# Designing a minibinder for a rosid response regulatory domain

The target is a response regulatory domain-containing protein from rosids.

Target sequence: MDATSAASSSSSAKGVMENEEQPHVLAVDDSLIDRKLIEKLLKNSSCKVTTAENGPRALEFLGLGDGQHSNLESRISKVNLIITDYCMPGMTGYELLKKVKESSIMKEVPVVIVSSENVPTRINKCLEEGAQMFMLKPLKQSDVKKLRCQLMS

Starting binder: DDDKELVRQFAIHVKKSLERAEDDEDAVAEILERYAYIFKVLFDEDPKELFKESMKKVFEEKIEKIKEKFKENPKEALIFIFDELIKLLE

In silico complex, binder last:
């Protein structure tokens, strides 16, 4: 399996860095349990993982925080995928998705929404706003493998 | 302590899920299966051992109350068990 051996420029249209065998995922969730679970599953799929406890912290990492210039170190560590919980205090995953997609720099980064609830109106709203996928918790290793394969293709 | 907080948060999640569930054997079983999966994936040896030792202590200290609650309502017994675990890990 050598999808990364075809690492000429931009073989992935969704912001994945071609010369990296290790995609970088930002995982956003206010639940310690869910953050640790997804971090473990992603590392088992050879991803580099950064976690954030809430939407504002995720935006700060992405260089999209209010009145905040991008952290050069954060920009050097490019993010290839954002996975965010939907239900978070203060800023929902939907609101985070909107801010990412409004950014000229970050709008090409795939965003996956995860939730404990299968609510069709939430699903449709997220997909219409440009979410790559909507997934039910708890995530399984097979879910994460699927995501990684899509990023590496 | 990271392991202690991880185990405590796990117990809180289980307890909250049980509290929200319908009082129905299938609903409770689904929750237990979900958290058994999470436990298996998430816990390395140290937090797993902490969970086991803490749960053993809860049972040693509260076994008669636990037995009573299971006779009345298994869902409430599970909530009680995880609540005691949370208190122990405070």
């Amino acid at each position: 399996m050598d999808a990364t051996s075809a690492a000429s420029s931009s073989s992935s249209a969704k912001g994945v860095m071609e010369n990296e065998e290790q995609p970088h995922v930002l995982a956003v969730d206010d639940s310690l349990i869910d953050r640790k679970l997804i971090e473990k599953l992603l590392k088992n799929s050879s991803c580099k993982v950064t976690t954030a406890e809430n939407g504002p912290r995720a935006l700060e990492f992405l260089g999209l925080g209010d009145g905040q210039h991008s952290n050069l170190e954060s920009r050097i560590s490019k993010v290839n995928l954002i996975i965010t919980d939907y239900c978070m205090p203060g800023m929902t995953g939907y609101e985070l998705l909107k801010k990412v997609k409004e950014s000229s720099i970050m709008k090409e980064v795939p965003v996956v929404i995860v939730s404990s609830e299968n609510v069709p109106t939430r699903i449709n709203k997220c997909l219409e706003e440009g979410a790559q996928m909507f997934m039910l918790k708890p995530l399984k290793q097979s879910d994460v493998k699927k995501l990684r394969c899509q990023l590496m293709s | 302590d990271d392991d202690k907080e991880l185990v405590r948060q796990f117990a809180i999640h289980v307890k909250k899920s049980l509290e929200r569930a319908e009082d129905d054997e299938d609903a409770v079983a689904e929750i237990l299966e979900r958290y058994a999966y999470i436990f298996k994936v998430l816990f390395d040896e140290d937090p797993k051992e902490l969970f086991k030792e803490s749960m053993k202590k809860v049972f040693e200290e509260k076994i008669e109350k636990i037995k009573e609650k299971f006779k009345e309502n298994p869902k409430e017994a599970l909530i009680f068990i995880f609540d005691e675990l949370i208190k122990l890990l405070e």

Every structure and binding outcome we discuss comes from computation, and none has been measured.

## The two binder helices

Our first mutant is p.Phe10Ala, and computed binding goes down. Phe10, on the binder's first helix, packs against the target's Ile33. Alanine still reaches that residue but offers much less hydrophobic surface, a likely cost. Binder His13 also loses its hydrogen bond to target Ser31, although binder Leu42 picks up target Leu37. The starting design remains our reference, the best so far.

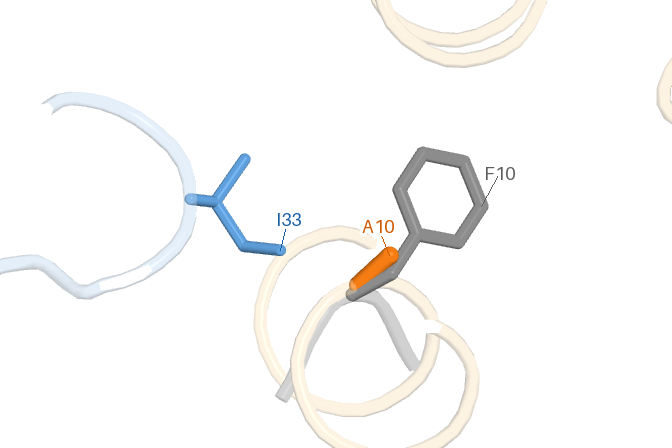
p.Phe10Ala beside target Ile33, with the old side chain gray, the new one orange and target residues blue. Each close-up shows one of several predicted models, with close polar atoms joined by dashes; the text goes by what most predictions agree on, which may be fewer bonds.

One turn along, p.His13Trp is predicted to destabilize the complex. Histidine hydrogen-bonds to the target's Ser31 and rests against its Ile33. Tryptophan holds no steady contact, perhaps because its larger ring fits this partly polar spot poorly.

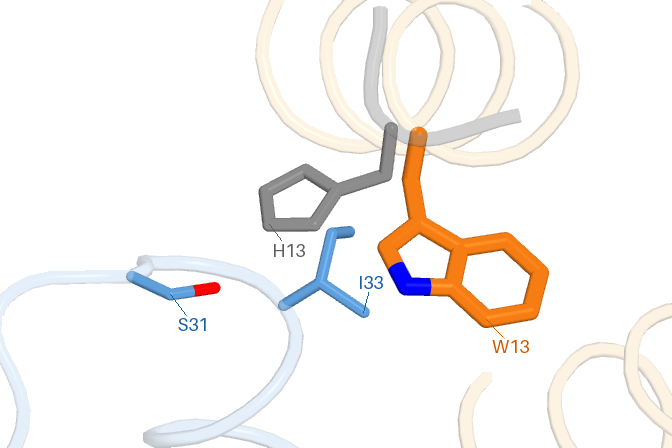
p.His13Trp with target Ser31 and Ile33.

On the second helix, p.Tyr37Leu makes the modelled interface deteriorate sharply. Tyrosine lies against the target loop of Pro138, Leu139 and Lys140, and hydrogen-bonds to the Leu139 backbone. Leucine, shorter and without a polar group, keeps none of this.

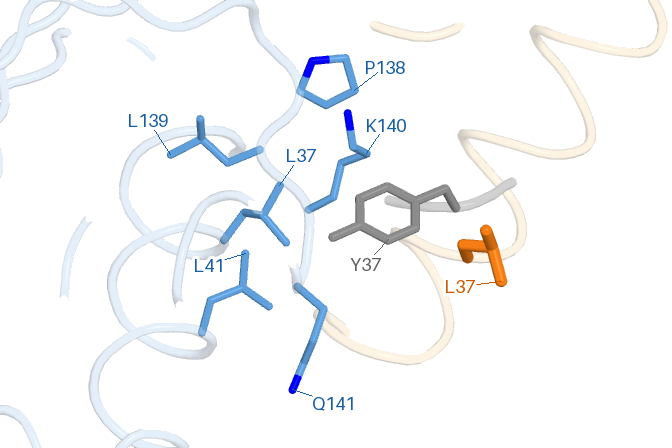
p.Tyr37Leu with target Leu37, Pro138, Leu139 and Lys140.

Back on the first helix, p.Leu6Lys weakens the modelled interaction. Leucine packs against target Leu32, whereas lysine finds no lasting partner, and binder Gln9 slips off target Ile33. A positive charge may also be unwelcome so near the target's Lys36.

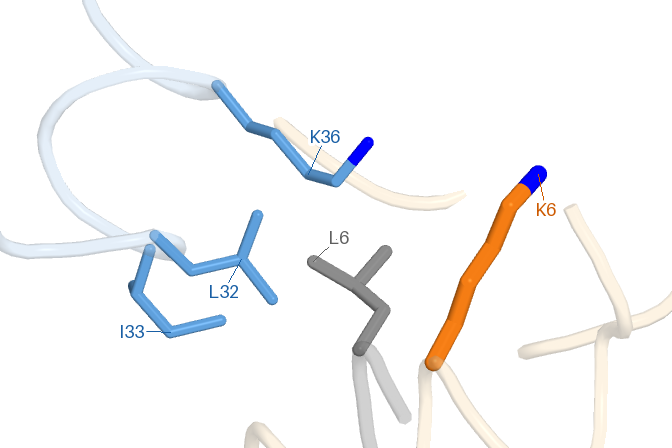
p.Leu6Lys with target Leu32, Ile33 and Lys36.

With p.Leu6Ala, computed binding also falls. Alanine only grazes the target's Leu32 and Ile33. No charge is introduced here, so giving up leucine's packing with nothing in return seems costly in itself.

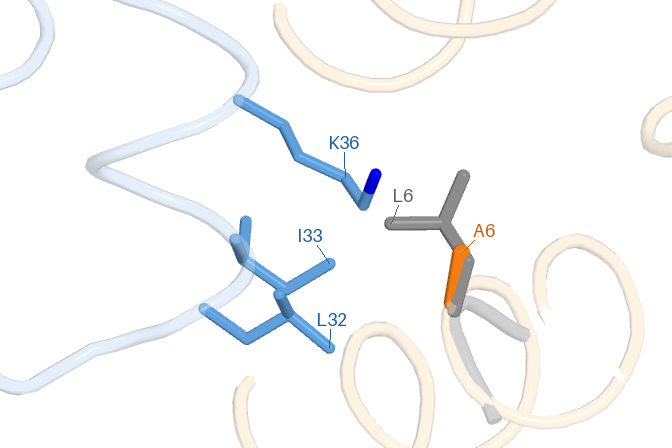
p.Leu6Ala with target Leu32, Ile33 and Lys36.

## Around the target's Pro138 and Ile33

The change p.Arg34Gln, on the second helix, is predicted to stabilize the complex. Both side chains pack against target Pro138, but binder His13 now gains a hydrogen bond to target Asp34. The shorter, neutral glutamine may leave that aspartate more available to the histidine. This mutant becomes the reference.

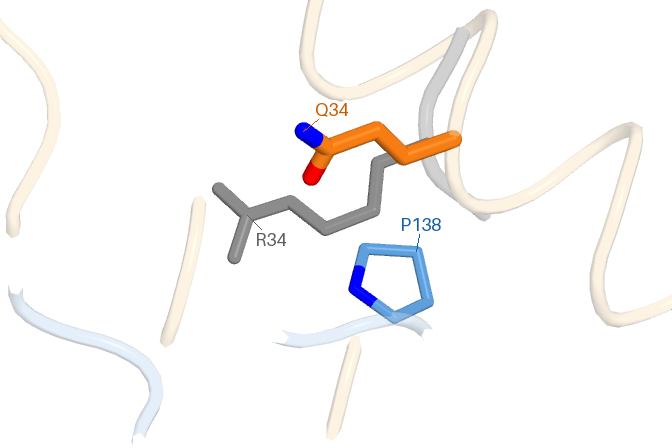
p.Arg34Gln beside target Pro138.

On this background we revisit p.His13Trp, and the modelled interaction gets weaker. Tryptophan touches target Ile33 and hydrogen-bonds to target Asp34, but lacks histidine's bond to Ser31. The salt bridge from binder Asp44 to target Lys40 goes too. Histidine has two ring nitrogens to tryptophan's one, which may help it serve both polar partners.

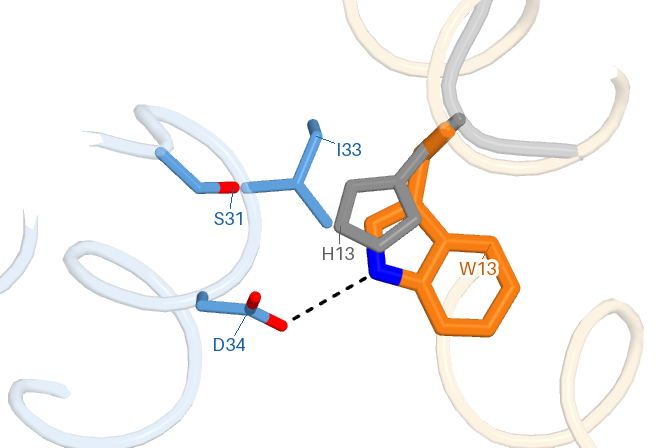
p.His13Trp with target Ser31, Ile33 and Asp34.

Repeating p.Phe10Ala sends computed binding steeply down. Alanine again touches target Ile33, and binder Leu6 gains contact with target Leu32, but binder Asp44 loses its salt bridge. The ring may support the surrounding interface as well as covering Ile33.

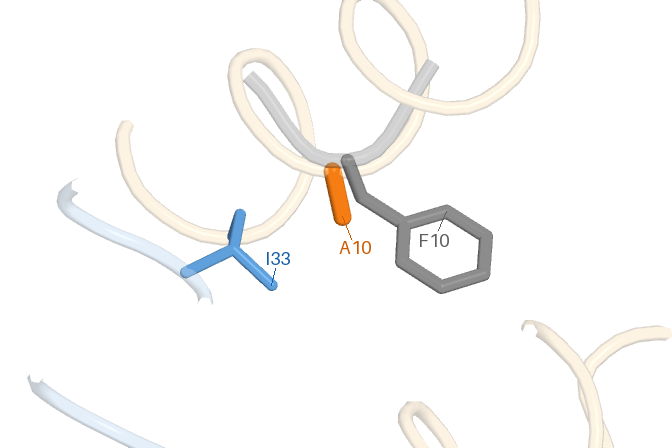
p.Phe10Ala beside target Ile33.

With p.His13Tyr, the modelled interface deteriorates. Tyrosine packs against the target's Ile33 and Asp34 and keeps the hydrogen bond to Asp34. Like tryptophan, though, it misses Ser31, and binder Tyr37 comes away from target Pro138. Both larger rings appear to suit this site less well than histidine.

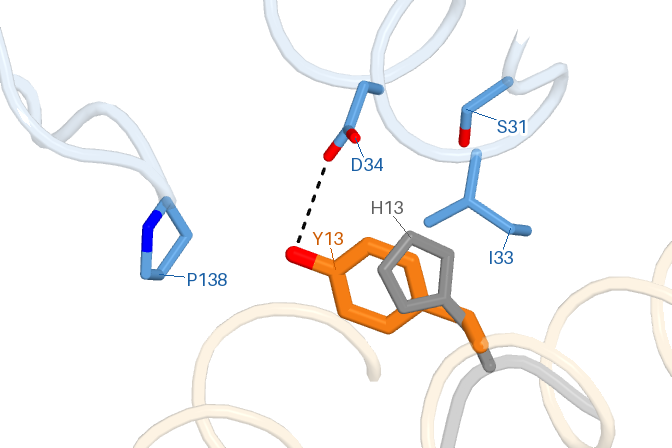
p.His13Tyr with target Ser31, Ile33, Asp34 and Pro138.

Next comes p.Gln9Phe, which lowers computed binding. Glutamine spans the target's Leu32 and Ile33, while the rigid ring reaches only Leu32. Binder His13 also loses its bond to target Asp34. A hydrophobic neighbour, it seems, does not guarantee that a more hydrophobic side chain will fit.

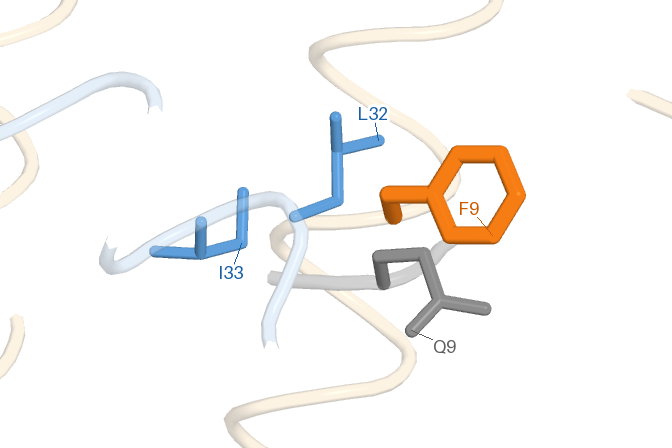
p.Gln9Phe with target Leu32 and Ile33.

## The second helix and its surroundings

Removing a hydroxyl with p.Tyr37Phe weakens the modelled interaction. In the reference, tyrosine packs against the target's Leu37, Pro138 and Lys140 and bonds to its Leu139 backbone. Phenylalanine cannot make that bond and lies against target Leu41 and Gln141 instead, suggesting that the hydroxyl positions the ring. Binder Ile38 gains target Leu37, but binder His13 lets go of target Ser31.

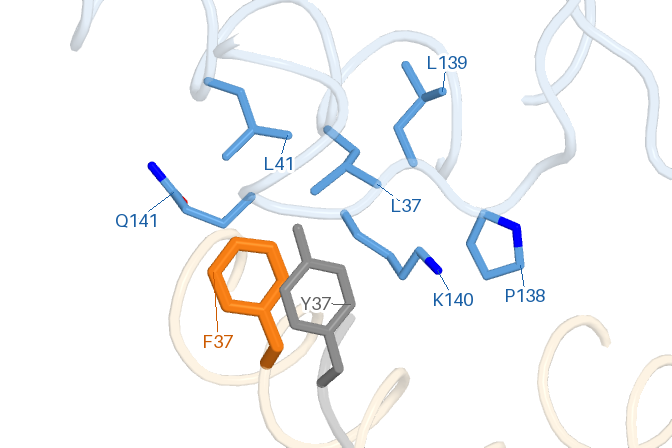
p.Tyr37Phe with target Leu37, Leu41, Pro138, Leu139, Lys140 and Gln141.

In a binder loop, p.Glu22Pro leaves computed binding essentially unchanged. Neither residue makes steady contact with the target, and the loop apparently tolerates proline's restricted backbone. The reference keeps its glutamate.

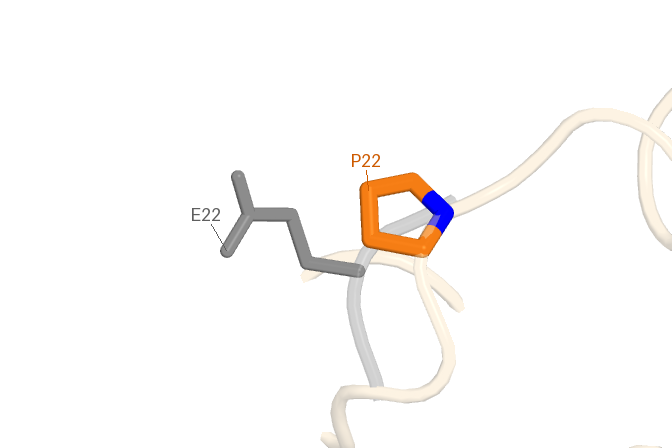
p.Glu22Pro, with no target residue near enough to draw.

When we return to p.Tyr37Leu, the modelled interaction gets much weaker. Tyrosine's packing and hydrogen bond both vanish. New contacts from binder Leu6 to target Ile33 and from binder Ile38 to target Leu37 do not compensate. Since phenylalanine costs less, the ring probably contributes alongside the hydroxyl.

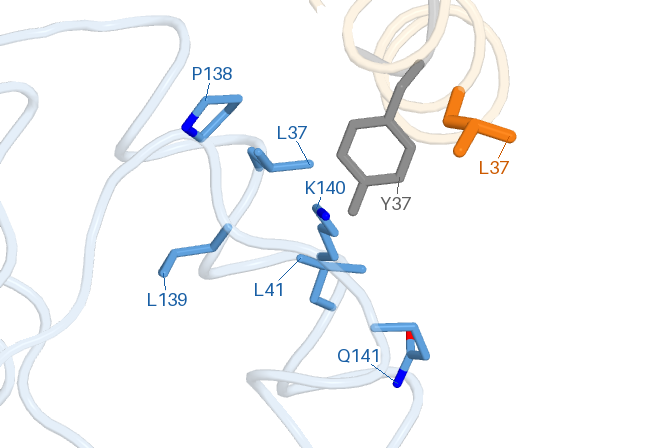
p.Tyr37Leu with target Leu37, Pro138, Leu139 and Lys140.

## Along the target helix from Leu32 to Lys40

The mutant p.Gln9Asp is predicted to destabilize the complex. Aspartate still touches the target's Leu32 and Ile33, and binder Glu5 joins in at Leu32, but binder His13 loses its bond to target Asp34, as it does with Phe9. Neutral, flexible glutamine may sit here more comfortably than either a short acid or a stiff ring.

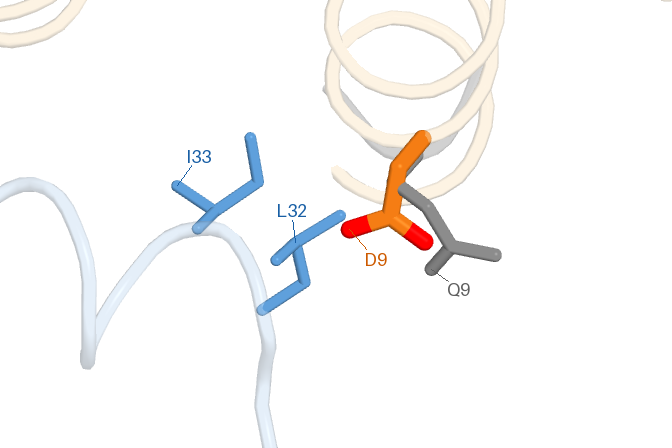
p.Gln9Asp with target Leu32 and Ile33.

With p.Ile38Trp, computed binding drops heavily. Tryptophan keeps isoleucine's contact with target Pro138 and adds target Leu37. However, neighbouring binder Tyr37 loses both Pro138 and its backbone hydrogen bond, and binder His13 loses target Ser31. The bulky ring probably crowds out interactions worth more than the one it adds.

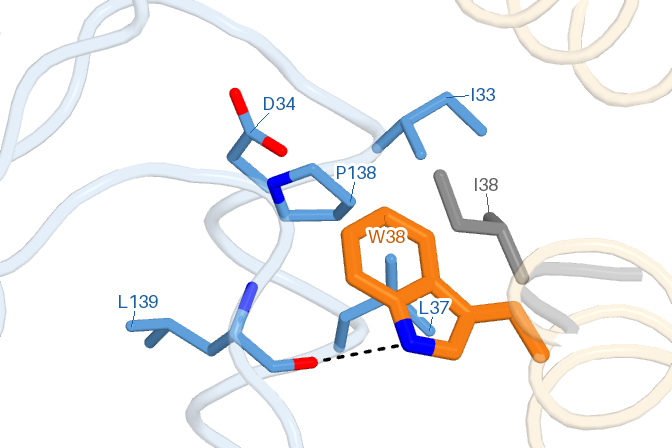
p.Ile38Trp with target Ile33, Asp34, Leu37, Pro138 and Leu139.

One turn further, p.Leu42Val improves the modelled interface. Leucine packs against the target's Ile33 and Lys36, whereas valine sits against its Lys36 and Leu37. Binder Leu6 now settles onto target Leu32 and Ile33, so the smaller side chain may let the first helix seat better. This becomes the reference, with Gln34 retained.

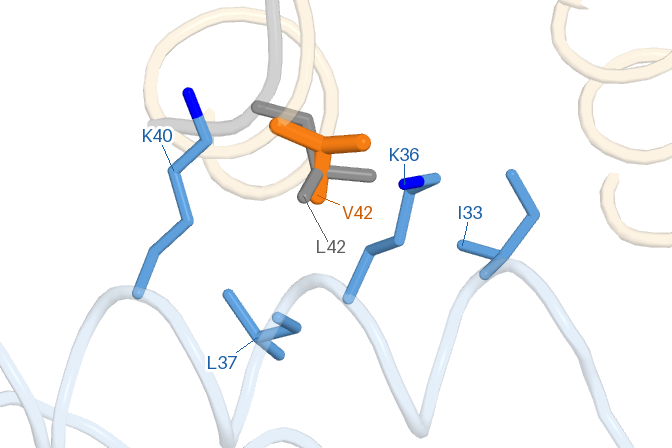
p.Leu42Val with target Ile33, Lys36, Leu37 and Lys40.

After p.Phe10Tyr, the modelled interaction is about as strong as before. Either ring packs against target Ile33, and the hydroxyl finds no target partner. Together with the alanine mutants, this suggests that the ring is what counts. We keep phenylalanine.

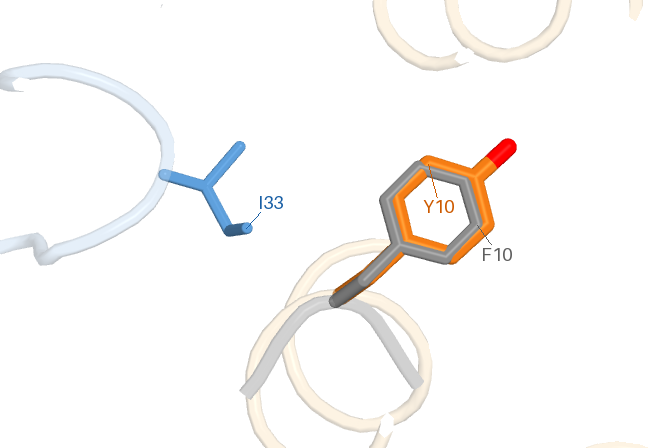
p.Phe10Tyr beside target Ile33.

For p.Leu6Glu, computed binding holds roughly level. Glutamate gives up leucine's packing on the target's Leu32 and Ile33, but lies against its Lys36 and forms a salt bridge with it. Binder Phe43 meanwhile reaches target Ile33. These gains plausibly offset the loss, a compensation not seen with lysine or alanine on the starting design. Leucine stays.

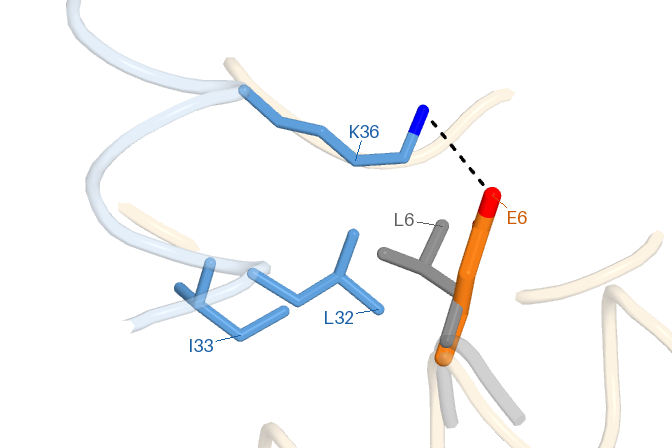
p.Leu6Glu with target Leu32, Ile33 and Lys36.

## What this target wants from a binder

The best design carries p.Arg34Gln and p.Leu42Val. Its interface is predicted with confidence, and its computed binding exceeds that of the starting design.

Final binder: DDDKELVRQFAIHVKKSLERAEDDEDAVAEILEQYAYIFKVVFDEDPKELFKESMKKVFEEKIEKIKEKFKENPKEALIFIFDELIKLLE

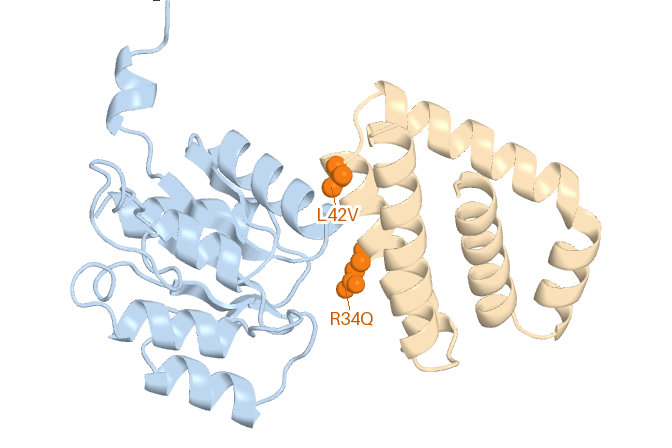
The whole final complex, with the target pale blue, the binder pale orange and the changed side chains as orange spheres.

On the binder's first helix, the predictions favor covering the target's Leu32 and Ile33 with leucine at position 6, glutamine at 9 and phenylalanine or tyrosine at 10. Glutamate is a comparable option at 6, where it pairs with target Lys36. At 13 they favor histidine, which bonds to both Ser31 and Asp34 of the target.

On the second helix, they favor tyrosine at 37, with its ring against the target's Pro138 loop and a hydrogen bond to the Leu139 backbone. Around it, glutamine is preferred to arginine at 34, isoleucine to tryptophan at 38, and valine to leucine at 42. Binder Val41 against target Leu37 and the salt bridge from binder Asp44 to target Lys40 complete the interface, though neither position is varied here.

The predictions argue against removing the rings at binder positions 10 and 37, dropping the Tyr37 hydroxyl, placing lysine or alanine at 6, or putting aspartate at 9. They also disfavor larger rings at 9, 13 and 38, where added bulk comes with the loss of hydrogen bonds to the target.